Biochemist: The target is a Cro/CI family transcriptional regulator from Planctomycetia.

Target sequence: MTADLNQQLGATIRQNRVLLGLSQEALGKRIGVTFQQIQKYEKGKNQVSLTTLVRLAEAFETTVGELVESALGKEKPESGGLSNRQMLELQKRLAKLKPHQLRGIKLLVHNLVDETD

Starting minibinder sequence: DDEDDDDDDDDDRAELIAEVLRLIVELVNEQFDEKFLAHKREPFIGFLEFIVDNAPNIDDPEAWERFLRRAGRPLKAFFREAKRYKREQAELAQ

Backbone model:
């Protein structure tokens, strides 16, 4: 899980960088690290911190969730799902709630699924 | 048992957040097809955000439950209409 995820995330970082036409140096400038650090991330040699993931998502004009899902090999249809931006906004909001409030939201959504099928 | 450390709120809270997000994704994926989702998904997500944004102002558990019950009615109506729309499109395709 751990080393394999780092390598998968590294491949995802490289793919997004190349698609945007960015050099490792240009990406490093955008997120505040050296190009050597980008090389290490892309080869899966270093763990990527959450802060760095956020900066990468911003540079790639996507979300942390989409980067992680791509690294895990999940096929994500924007056609049917929440965008990664929507997921991030919901996650930030839910993080402000107390457990009993979260349980209420869970029941609300669960009841919508049951009633709508 | 009453082991306080294994029952602490931090682990429960993180798990609850993950569960809620998982349920929302499942609901959106199951109820909104590509053509329908293009114009209905944003209002639905906005309404969910509205509901959650009210939570910091409603600390009383009973008041929170009443608010959710009240807010849930428009959501149920929304999914009822989405379901009706899908049935009508399926009939036209026959």
């Amino acid at each position: 899980m751990t080393a394999d995820l780092n390598q998968q995330l590294g491949a995802t970082i490289r793919q997004n960088r190349v698609l945007l036409g960015l050099s490792q140096e240009a990406l490093g400038k955008r997120i505040g690290v050296t190009f050597q650090q980008i090389q290490k991330y892309e080869k899966g040699k270093n763990q990527v911190s959450l802060t760095t993931l956020v900066r990468l998502a911003e540079a790639f004009e996507t979300t942390v969730g989409e980067l992680v899902e791509s690294a895990l090999g999940k096929e994500k249809p924007e056609s049917g799902g929440l965008s990664n931006r929507q997921m991030l906004e919901l996650q930030k909001r839910l993080a402000k709630l107390k457990p009993h409030q979260l349980r209420g939201i869970k029941l609300l959504v669960h009841n919508l699924v049951d009633e709508t099928d | 048992d009453d082991e306080d450390d294994d029952d602490d709120d931090d682990d429960d809270r993180a798990e609850l957040i993950a569960e809620v997000l998982r349920l929302i994704v499942e609901l959106v994926n199951e109820q909104f097809d590509e053509k329908f989702l293009a114009h209905k998904r944003e209002p639905f997500i906005g309404f969910l955000e509205f509901i959650v944004d009210n939570a910091p102002n409603i600390d009383d558990p009973e008041a929170w439950e009443r608010f959710l019950r009240r807010a849930g009615r428009p959501l149920k109506a929304f999914f009822r209409e989405a379901k009706r729309y899908k049935r009508e499109q399926a009939e036209l395709a026959q």

Structural biologist: The structures and binding effects here are all computed predictions, so experiments might show something different.

Biochemist: The first trial changes the binder's I to L at position 24, V to L at 28, P to I at 56 and P to N at 61. Originally, I24 touches target L90 and V109, V28 target G81 and L82, and P61 target H100, while P56 has no steady partner. Would this variant beat the starting design?

Structural biologist: Probably not; they'd be even, so the start remains the parent, the design we build on. The leucines lose target L90 and G81, while I56 reaches target K96 and N61 hydrogen-bonds to target H100. Gains and losses may cancel.

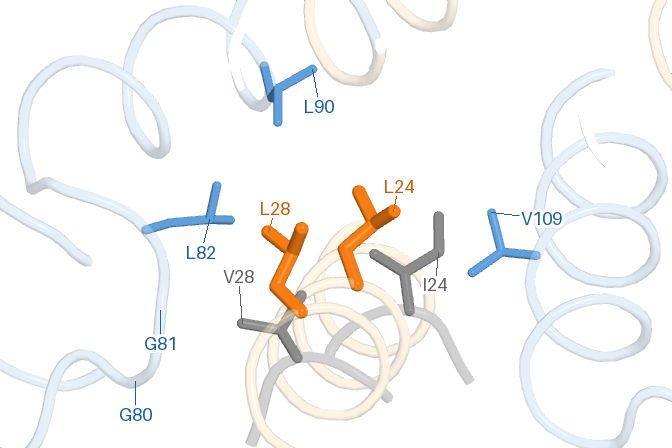
V to L at position 28 and I to L at 24 near target G81, L82, L90 and V109, with old side chains gray, new ones orange and target residues blue. The close-ups each come from a single predicted structure, whose polar contacts are dashed; a bond that most other predictions lack is treated as absent in the text.

Biochemist: Next come V to Q at position 25, E to D at 42, E to M at 49 and G to E at 72. The old residues respectively touch target M87, hydrogen-bond to Q86, salt-bridge R93 and graze L108. Is this a better or a worse binder?

Structural biologist: A better one, by prediction, and the new parent. M49 trades the salt bridge for packing along target Q86, E89, L90 and R93, and E72 rests on target L108. D42 keeps the hydrogen bond, while Q25 makes little contact. Broader packing may explain the gain, though the substitutions act together here.

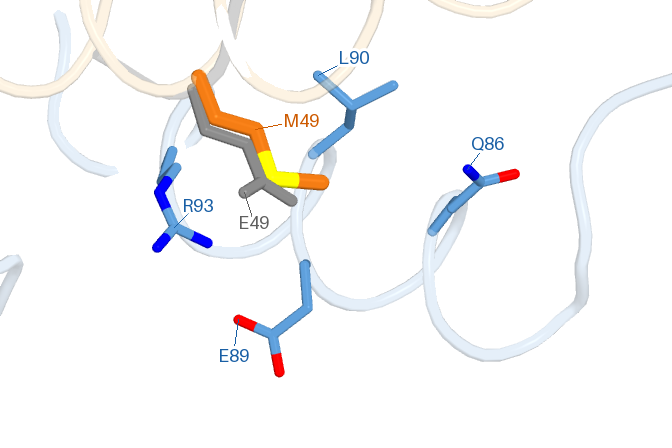
E to M at position 49 beside target Q86, E89, L90 and R93, with the old binder overlaid on the new pose.

Biochemist: Binder I17 touches target L94, A95 and L102. Does I to R at position 17 send binding up, down or leave it flat?

Structural biologist: Flat, in the prediction, so the parent stays. Arginine loses target L102 but keeps L94 and A95, probably because its hydrocarbon stem can stand in for isoleucine.

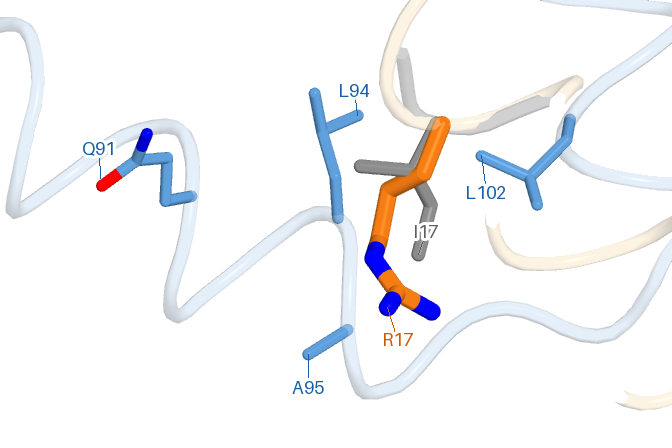
I to R at position 17 near target L94, A95 and L102.

Biochemist: Binder L21, in the first helix, sits against target M87, L90, Q91 and L94; K76 skims target N111 and L112. Do L to F at position 21 and K to R at 76 leave binding intact?

Structural biologist: No, they impair predicted binding. F21 keeps the same neighbours and R76 salt-bridges target E115, but contacts with target A95 and L82 disappear elsewhere. The ring may fit less comfortably than leucine.

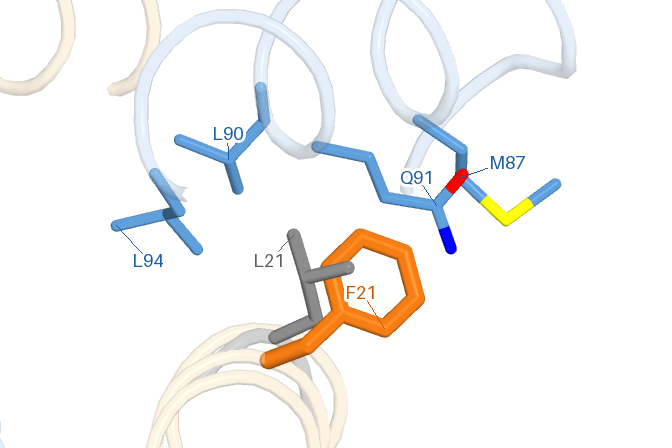
L to F at position 21 among target M87, L90, Q91 and L94.

Biochemist: Now take L to Y at positions 21 and 23, W to T at 64 and A to I at 71. L21 occupies that same patch, and W64 lies on target Q101 and I105, hydrogen-bonding to the Q101 backbone. L23 grazes target K106 and V109, and A71 target L50. Will the target be bound less tightly?

Structural biologist: Yes, far less tightly, the predictions suggest. No reliable pose emerges, so new contacts are unknown. Losing the tryptophan's broad surface or crowding position 21 could be responsible.

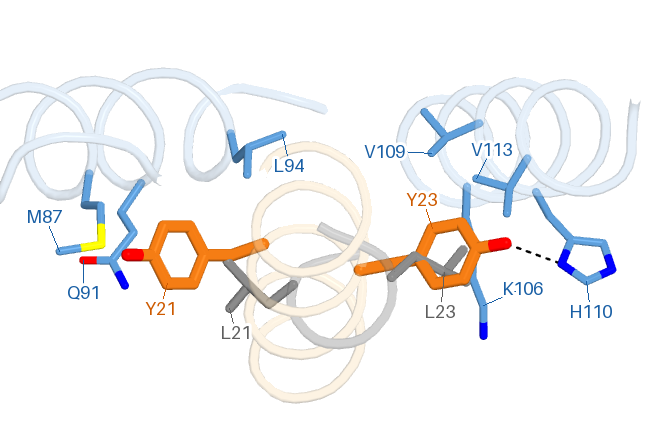
L to Y at positions 21 and 23, with target M87, L94, K106 and V109.

Biochemist: Another trial combines L to K at position 21, L to F at 27, R to D at 41 and E to S at 72. Besides L21's patch, this involves L27's packing on target L112 and V113, R41's hydrogen bonds to the target backbone around G81, and E72's contact with target L108. What is the consequence?

Structural biologist: Predicted binding becomes far weaker, and the binder cannot be placed with confidence. Burying a lysine among hydrophobic residues is one plausible cause; losing the arginine's hydrogen bonds is another.

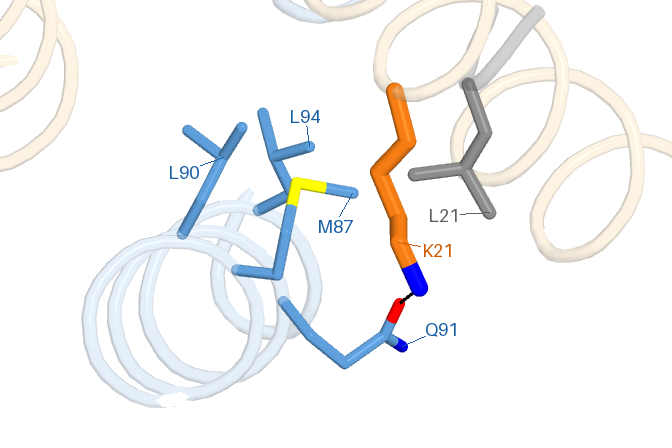
L to K at position 21, with target M87, L90, Q91 and L94.

Biochemist: Binder V20 touches target L94 and K106. Would V to I at position 20 beat the parent?

Structural biologist: Most likely, yes, and it becomes the parent. Isoleucine keeps those contacts and also reaches target L102 and I105, so its extra carbon probably fills spare hydrophobic space.

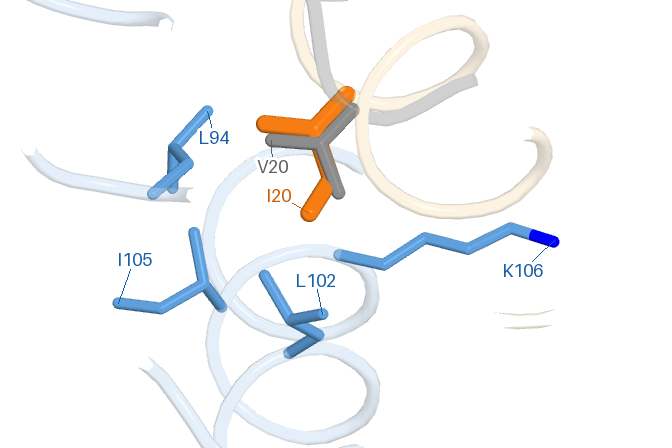
V to I at position 20 among target L94, L102, I105 and K106.

Biochemist: Consider P to L at position 43, M to W at 49 and F to T at 78. P43 touches target V68 and E69, M49 the target's Q86 to R93 stretch, and F78 target G65. Better binder or worse?

Structural biologist: Worse, as modelled. The pose shifts, W49 keeps only target L90 and R93, and L43 and T78 have no steady partners. Binder D42 also loses its bond to target Q86. Tryptophan may be too bulky to lie where flexible methionine does.

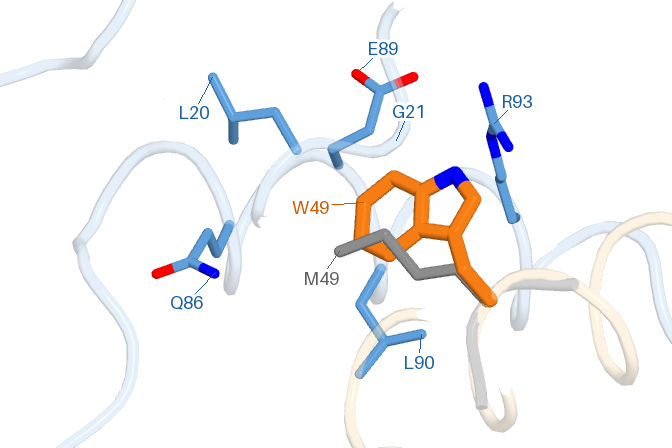
M to W at position 49 near target Q86, E89, L90 and R93, with the old binder overlaid on the new pose.

Biochemist: What about L to N at position 21, in its largely hydrophobic patch, with F to L at 50, which touches target L5, V48 and L50? Up, down or flat?

Structural biologist: Predicted binding goes down. N21 keeps target M87 and Q91 but loses L90 and L94, and binder position 50 disengages. Lost hydrophobic packing is the likely cost.

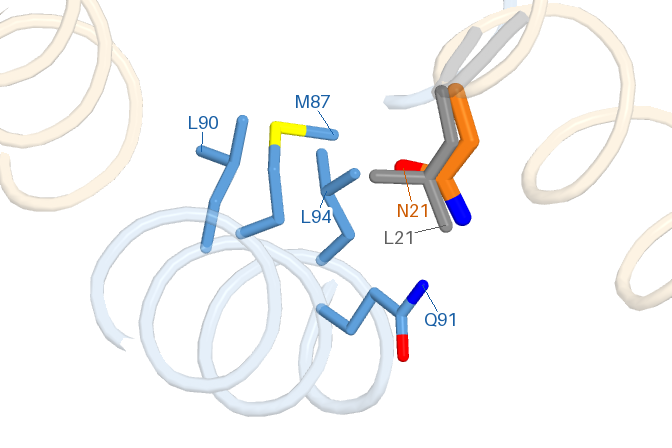
L to N at position 21 beside target M87, L90, Q91 and L94.

Biochemist: I to R at position 17 returns, with V to I at 52 and F to L at 79. In this parent, I17 touches target L94 and L102, V52 target R93, L94, L97 and I105, and F79 target L112. Is binding left intact?

Structural biologist: Yes, and it is predicted to improve, so all three carry forward. R17 adds target A95, I52 keeps its partners except target L94, and L79 holds target L112. Elsewhere, binder R80 salt-bridges target E115 and binder L68 meets target I105. R17 alone was neutral earlier, so the gain may come from the other substitutions or the combination.

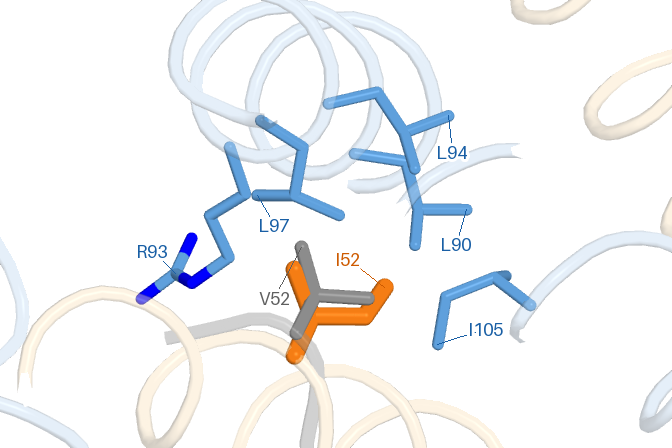
V to I at position 52 near target R93, L94, L97 and I105.

Biochemist: Binder H39 only brushes target E69. Will the target be held less tightly after H to Q at position 39?

Structural biologist: No, about equally tightly by prediction, and the parent stays. Q39 finds no lasting contact, suggesting a peripheral position.

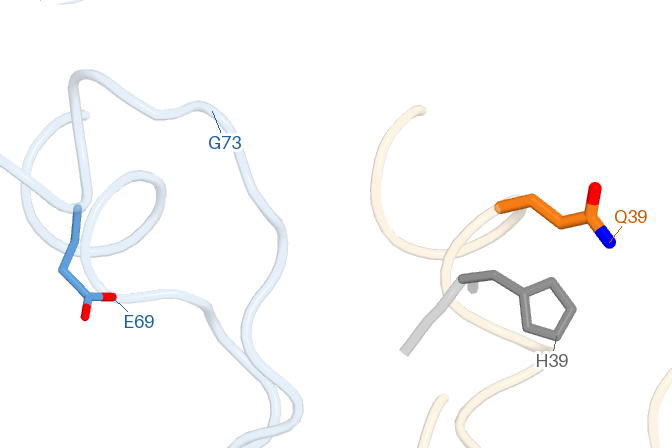
H to Q at position 39, with target E69 and G73.

Biochemist: Next are E to D at position 19, P to M at 43, F to R at 50 and E to T at 72. E19 salt-bridges target K106, P43 lies around target V68 and E69, F50 grazes target L5 and V48, and E72 contacts target L108 and N111. What happens to binding?

Structural biologist: Essentially nothing, as computed, so none is kept. D19 preserves the salt bridge, M43 and R50 have no steady partners, and T72 skims target L108 and L112. The contacts from positions 43 and 50 seem dispensable.

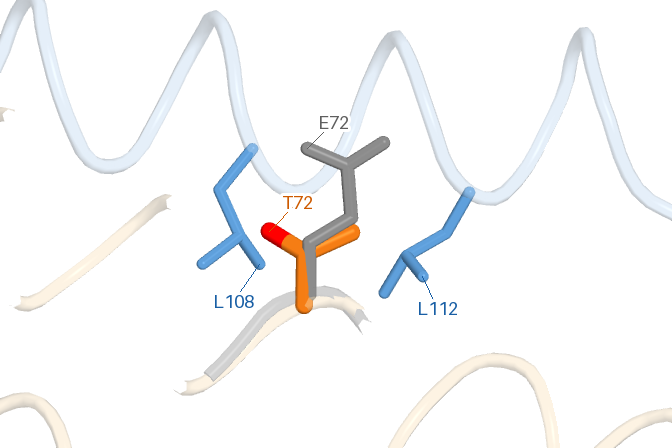
E to T at position 72 near target L108 and L112, with the old binder overlaid on the new pose.

Biochemist: Take P to N at position 43, I to L at 52, L to F at 68 and L to M at 75. P43 sits as before; I52 touches target R93, L97 and I105, L68 target G104 and I105, and L75 target L108 and L112. Would this beat the parent?

Structural biologist: Probably not; it would fall short. L52 swaps target L97 for L94, F68 swaps target I105 for L107 and L108, M75 loses target L108, and N43 meets target G65 and E69. The helical contacts stay hydrophobic, so shape may be the problem.

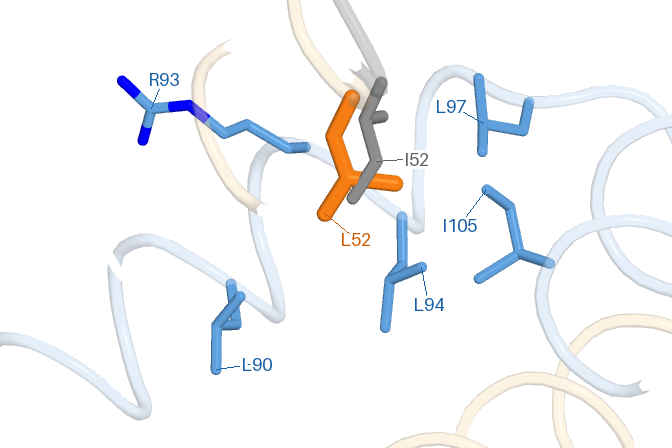
I to L at position 52 among target R93, L94, L97 and I105.

Biochemist: Binder E19 pairs with target K106. Does E to R at position 19 make a better or a worse binder?

Structural biologist: A far worse one, by prediction, with no dependable pose. Since aspartate was tolerated, the negative charge probably matters, and arginine would replace attraction to the lysine with repulsion.

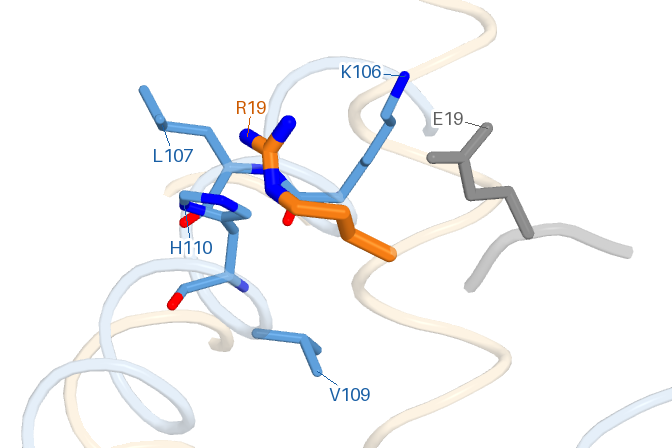
E to R at position 19 near target K106 and H110, with the variant overlaid on the earlier design's pose.

Biochemist: Binder E30 and D33 hardly reach target T116 and G80, respectively. With E to R at position 30 and D to A at 33, is binding up, down or flat?

Structural biologist: Up, in the prediction, making this the parent. R30 lies against target V113, while A33 has no steady contact. The new packing may help, as might less negative charge near the target's acidic tail.

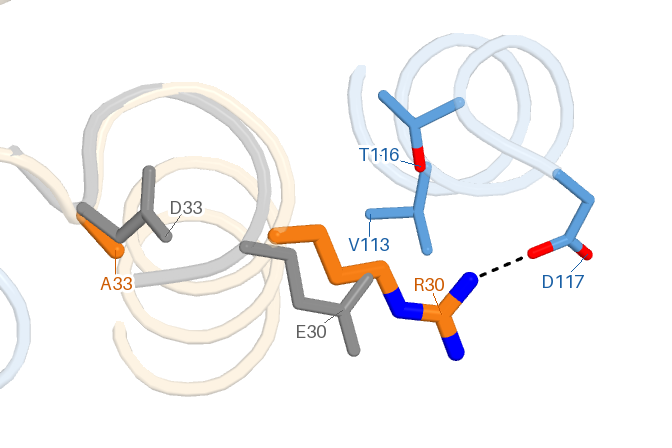
E to R at position 30 and D to A at 33, with target V113, T116 and D117 and the old binder overlaid on the new pose.

Biochemist: Binder E72 rests on target L108. Does E to G at position 72 leave binding intact?

Structural biologist: No, it is expected to impair binding. Glycine scarcely reaches that leucine and may loosen the binder's third helix. Threonine was tolerated in combination despite little contact, so having a side chain may matter more than its charge.

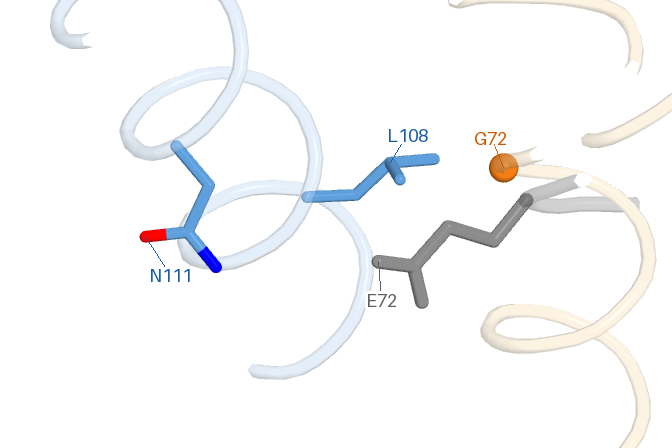
E to G at position 72 beside target L108 and N111.

Biochemist: Now L to I at positions 16 and 21, L to Y at 23 and M to L at 49. L16 touches target L102 and R103, L23 target V109 and H110, and L21 and M49 their usual patches around target L90. Will binding be less tight?

Structural biologist: Yes, as modelled. I16 exchanges target R103 for K106, which Y23 also reaches; I21 loses target Q91, and L49 loses target Q86. Different branching may spoil the fit, though no single substitution can be blamed.

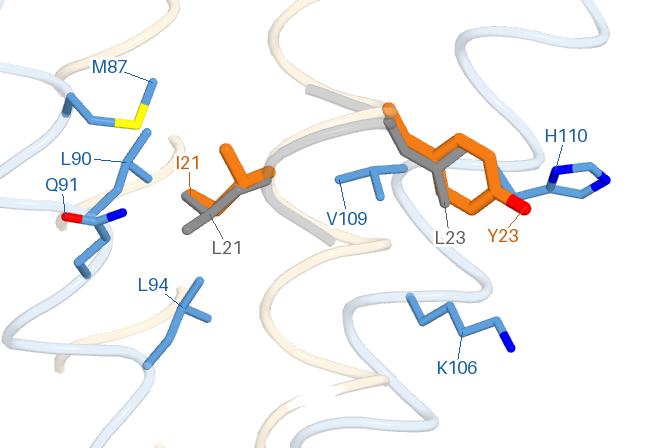
L to I at position 21 and L to Y at 23 near target L90, Q91, K106 and H110.

Biochemist: Binder N29 grazes target G80 and G81, and Q31 touches target T116. What follows from N to R at position 29 and Q to Y at 31?

Structural biologist: Predicted binding weakens. R29 has no steady partner, Y31 hydrogen-bonds to the backbone of target E115, and binder D59 loses its bond to target H100. With other contacts gained, the cause is unclear.

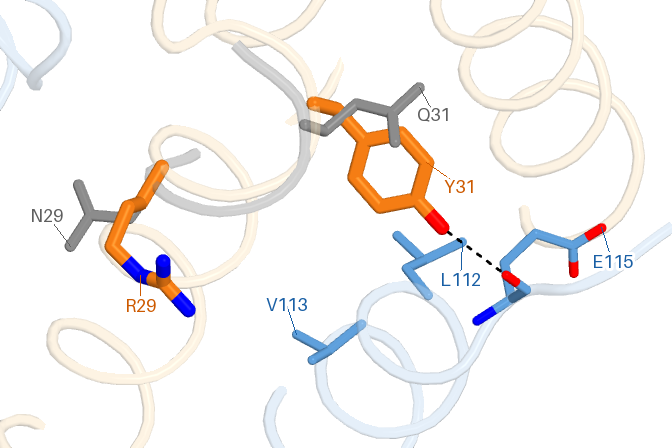
Q to Y at position 31 and N to R at 29, with target L112, V113 and E115 and the old binder overlaid on the new pose.

Biochemist: Consider I to L at position 24, K to R at 83 and Q to M at 89. I24 touches target L90 and V109, K83 skims target E115 and T116, and binder Q89 has no steady partner. Would this beat the parent?

Structural biologist: Probably not; it would do worse. L24 keeps the same partners, R83 bonds to the backbone of target E115, and M89 stays unengaged. Binder L23 and R30 lose packing on target V109 and V113, which may contribute.

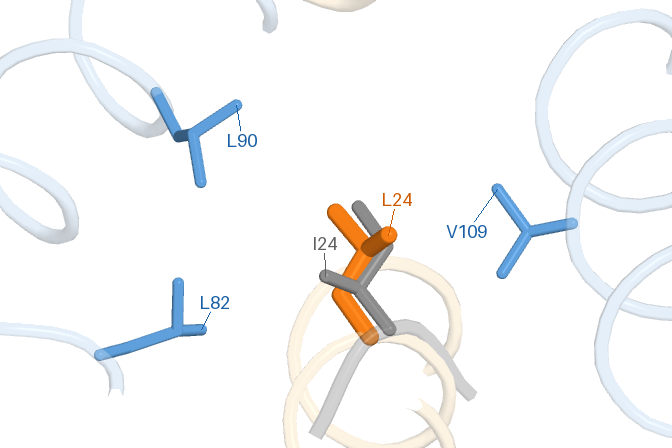
I to L at position 24 near target L82, L90 and V109, with the old binder overlaid on the new pose.

Biochemist: Which design is best overall?

Structural biologist: The current parent, predicted to bind far better than the start. It carries R17, I20, Q25, R30, A33, D42, M49, I52, E72 and L79.

Final sequence: DDEDDDDDDDDDRAELRAEILRLIQELVNRQFAEKFLAHKRDPFIGFLMFIIDNAPNIDDPEAWERFLRRAERPLKAFLREAKRYKREQAELAQ

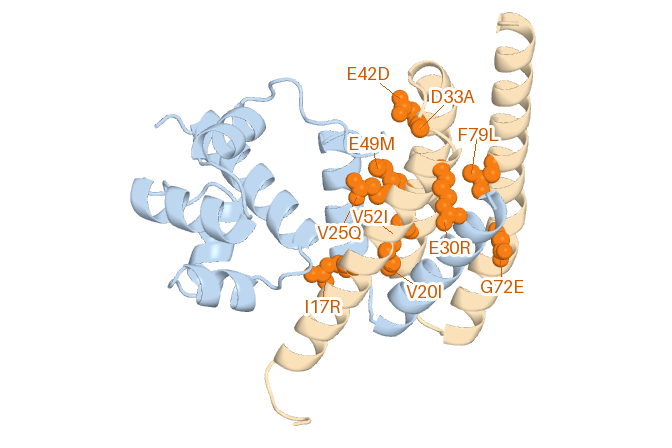
The whole final complex, with the target pale blue, the binder pale orange and side chains that differ from the start as orange spheres.

Biochemist: So what does this target want from a binder?

Structural biologist: The predictions favor closely fitted hydrophobic side chains along its C-terminal helices, over target L90, L94, L102, I105 and L112. Isoleucine at binder position 20 is the clearest gain. Binder L21, M49, I52 and W64 also look important, though they only change alongside other substitutions.

Around that core, the predictions favor an acidic residue at position 19 facing target K106, and a side chain such as glutamate at 72. Arginine at 30 with alanine at 33 also appears to help. They argue against a positive charge at 19 and glycine at 72 and, less certainly, against aromatic, polar or differently branched replacements for leucine at 21.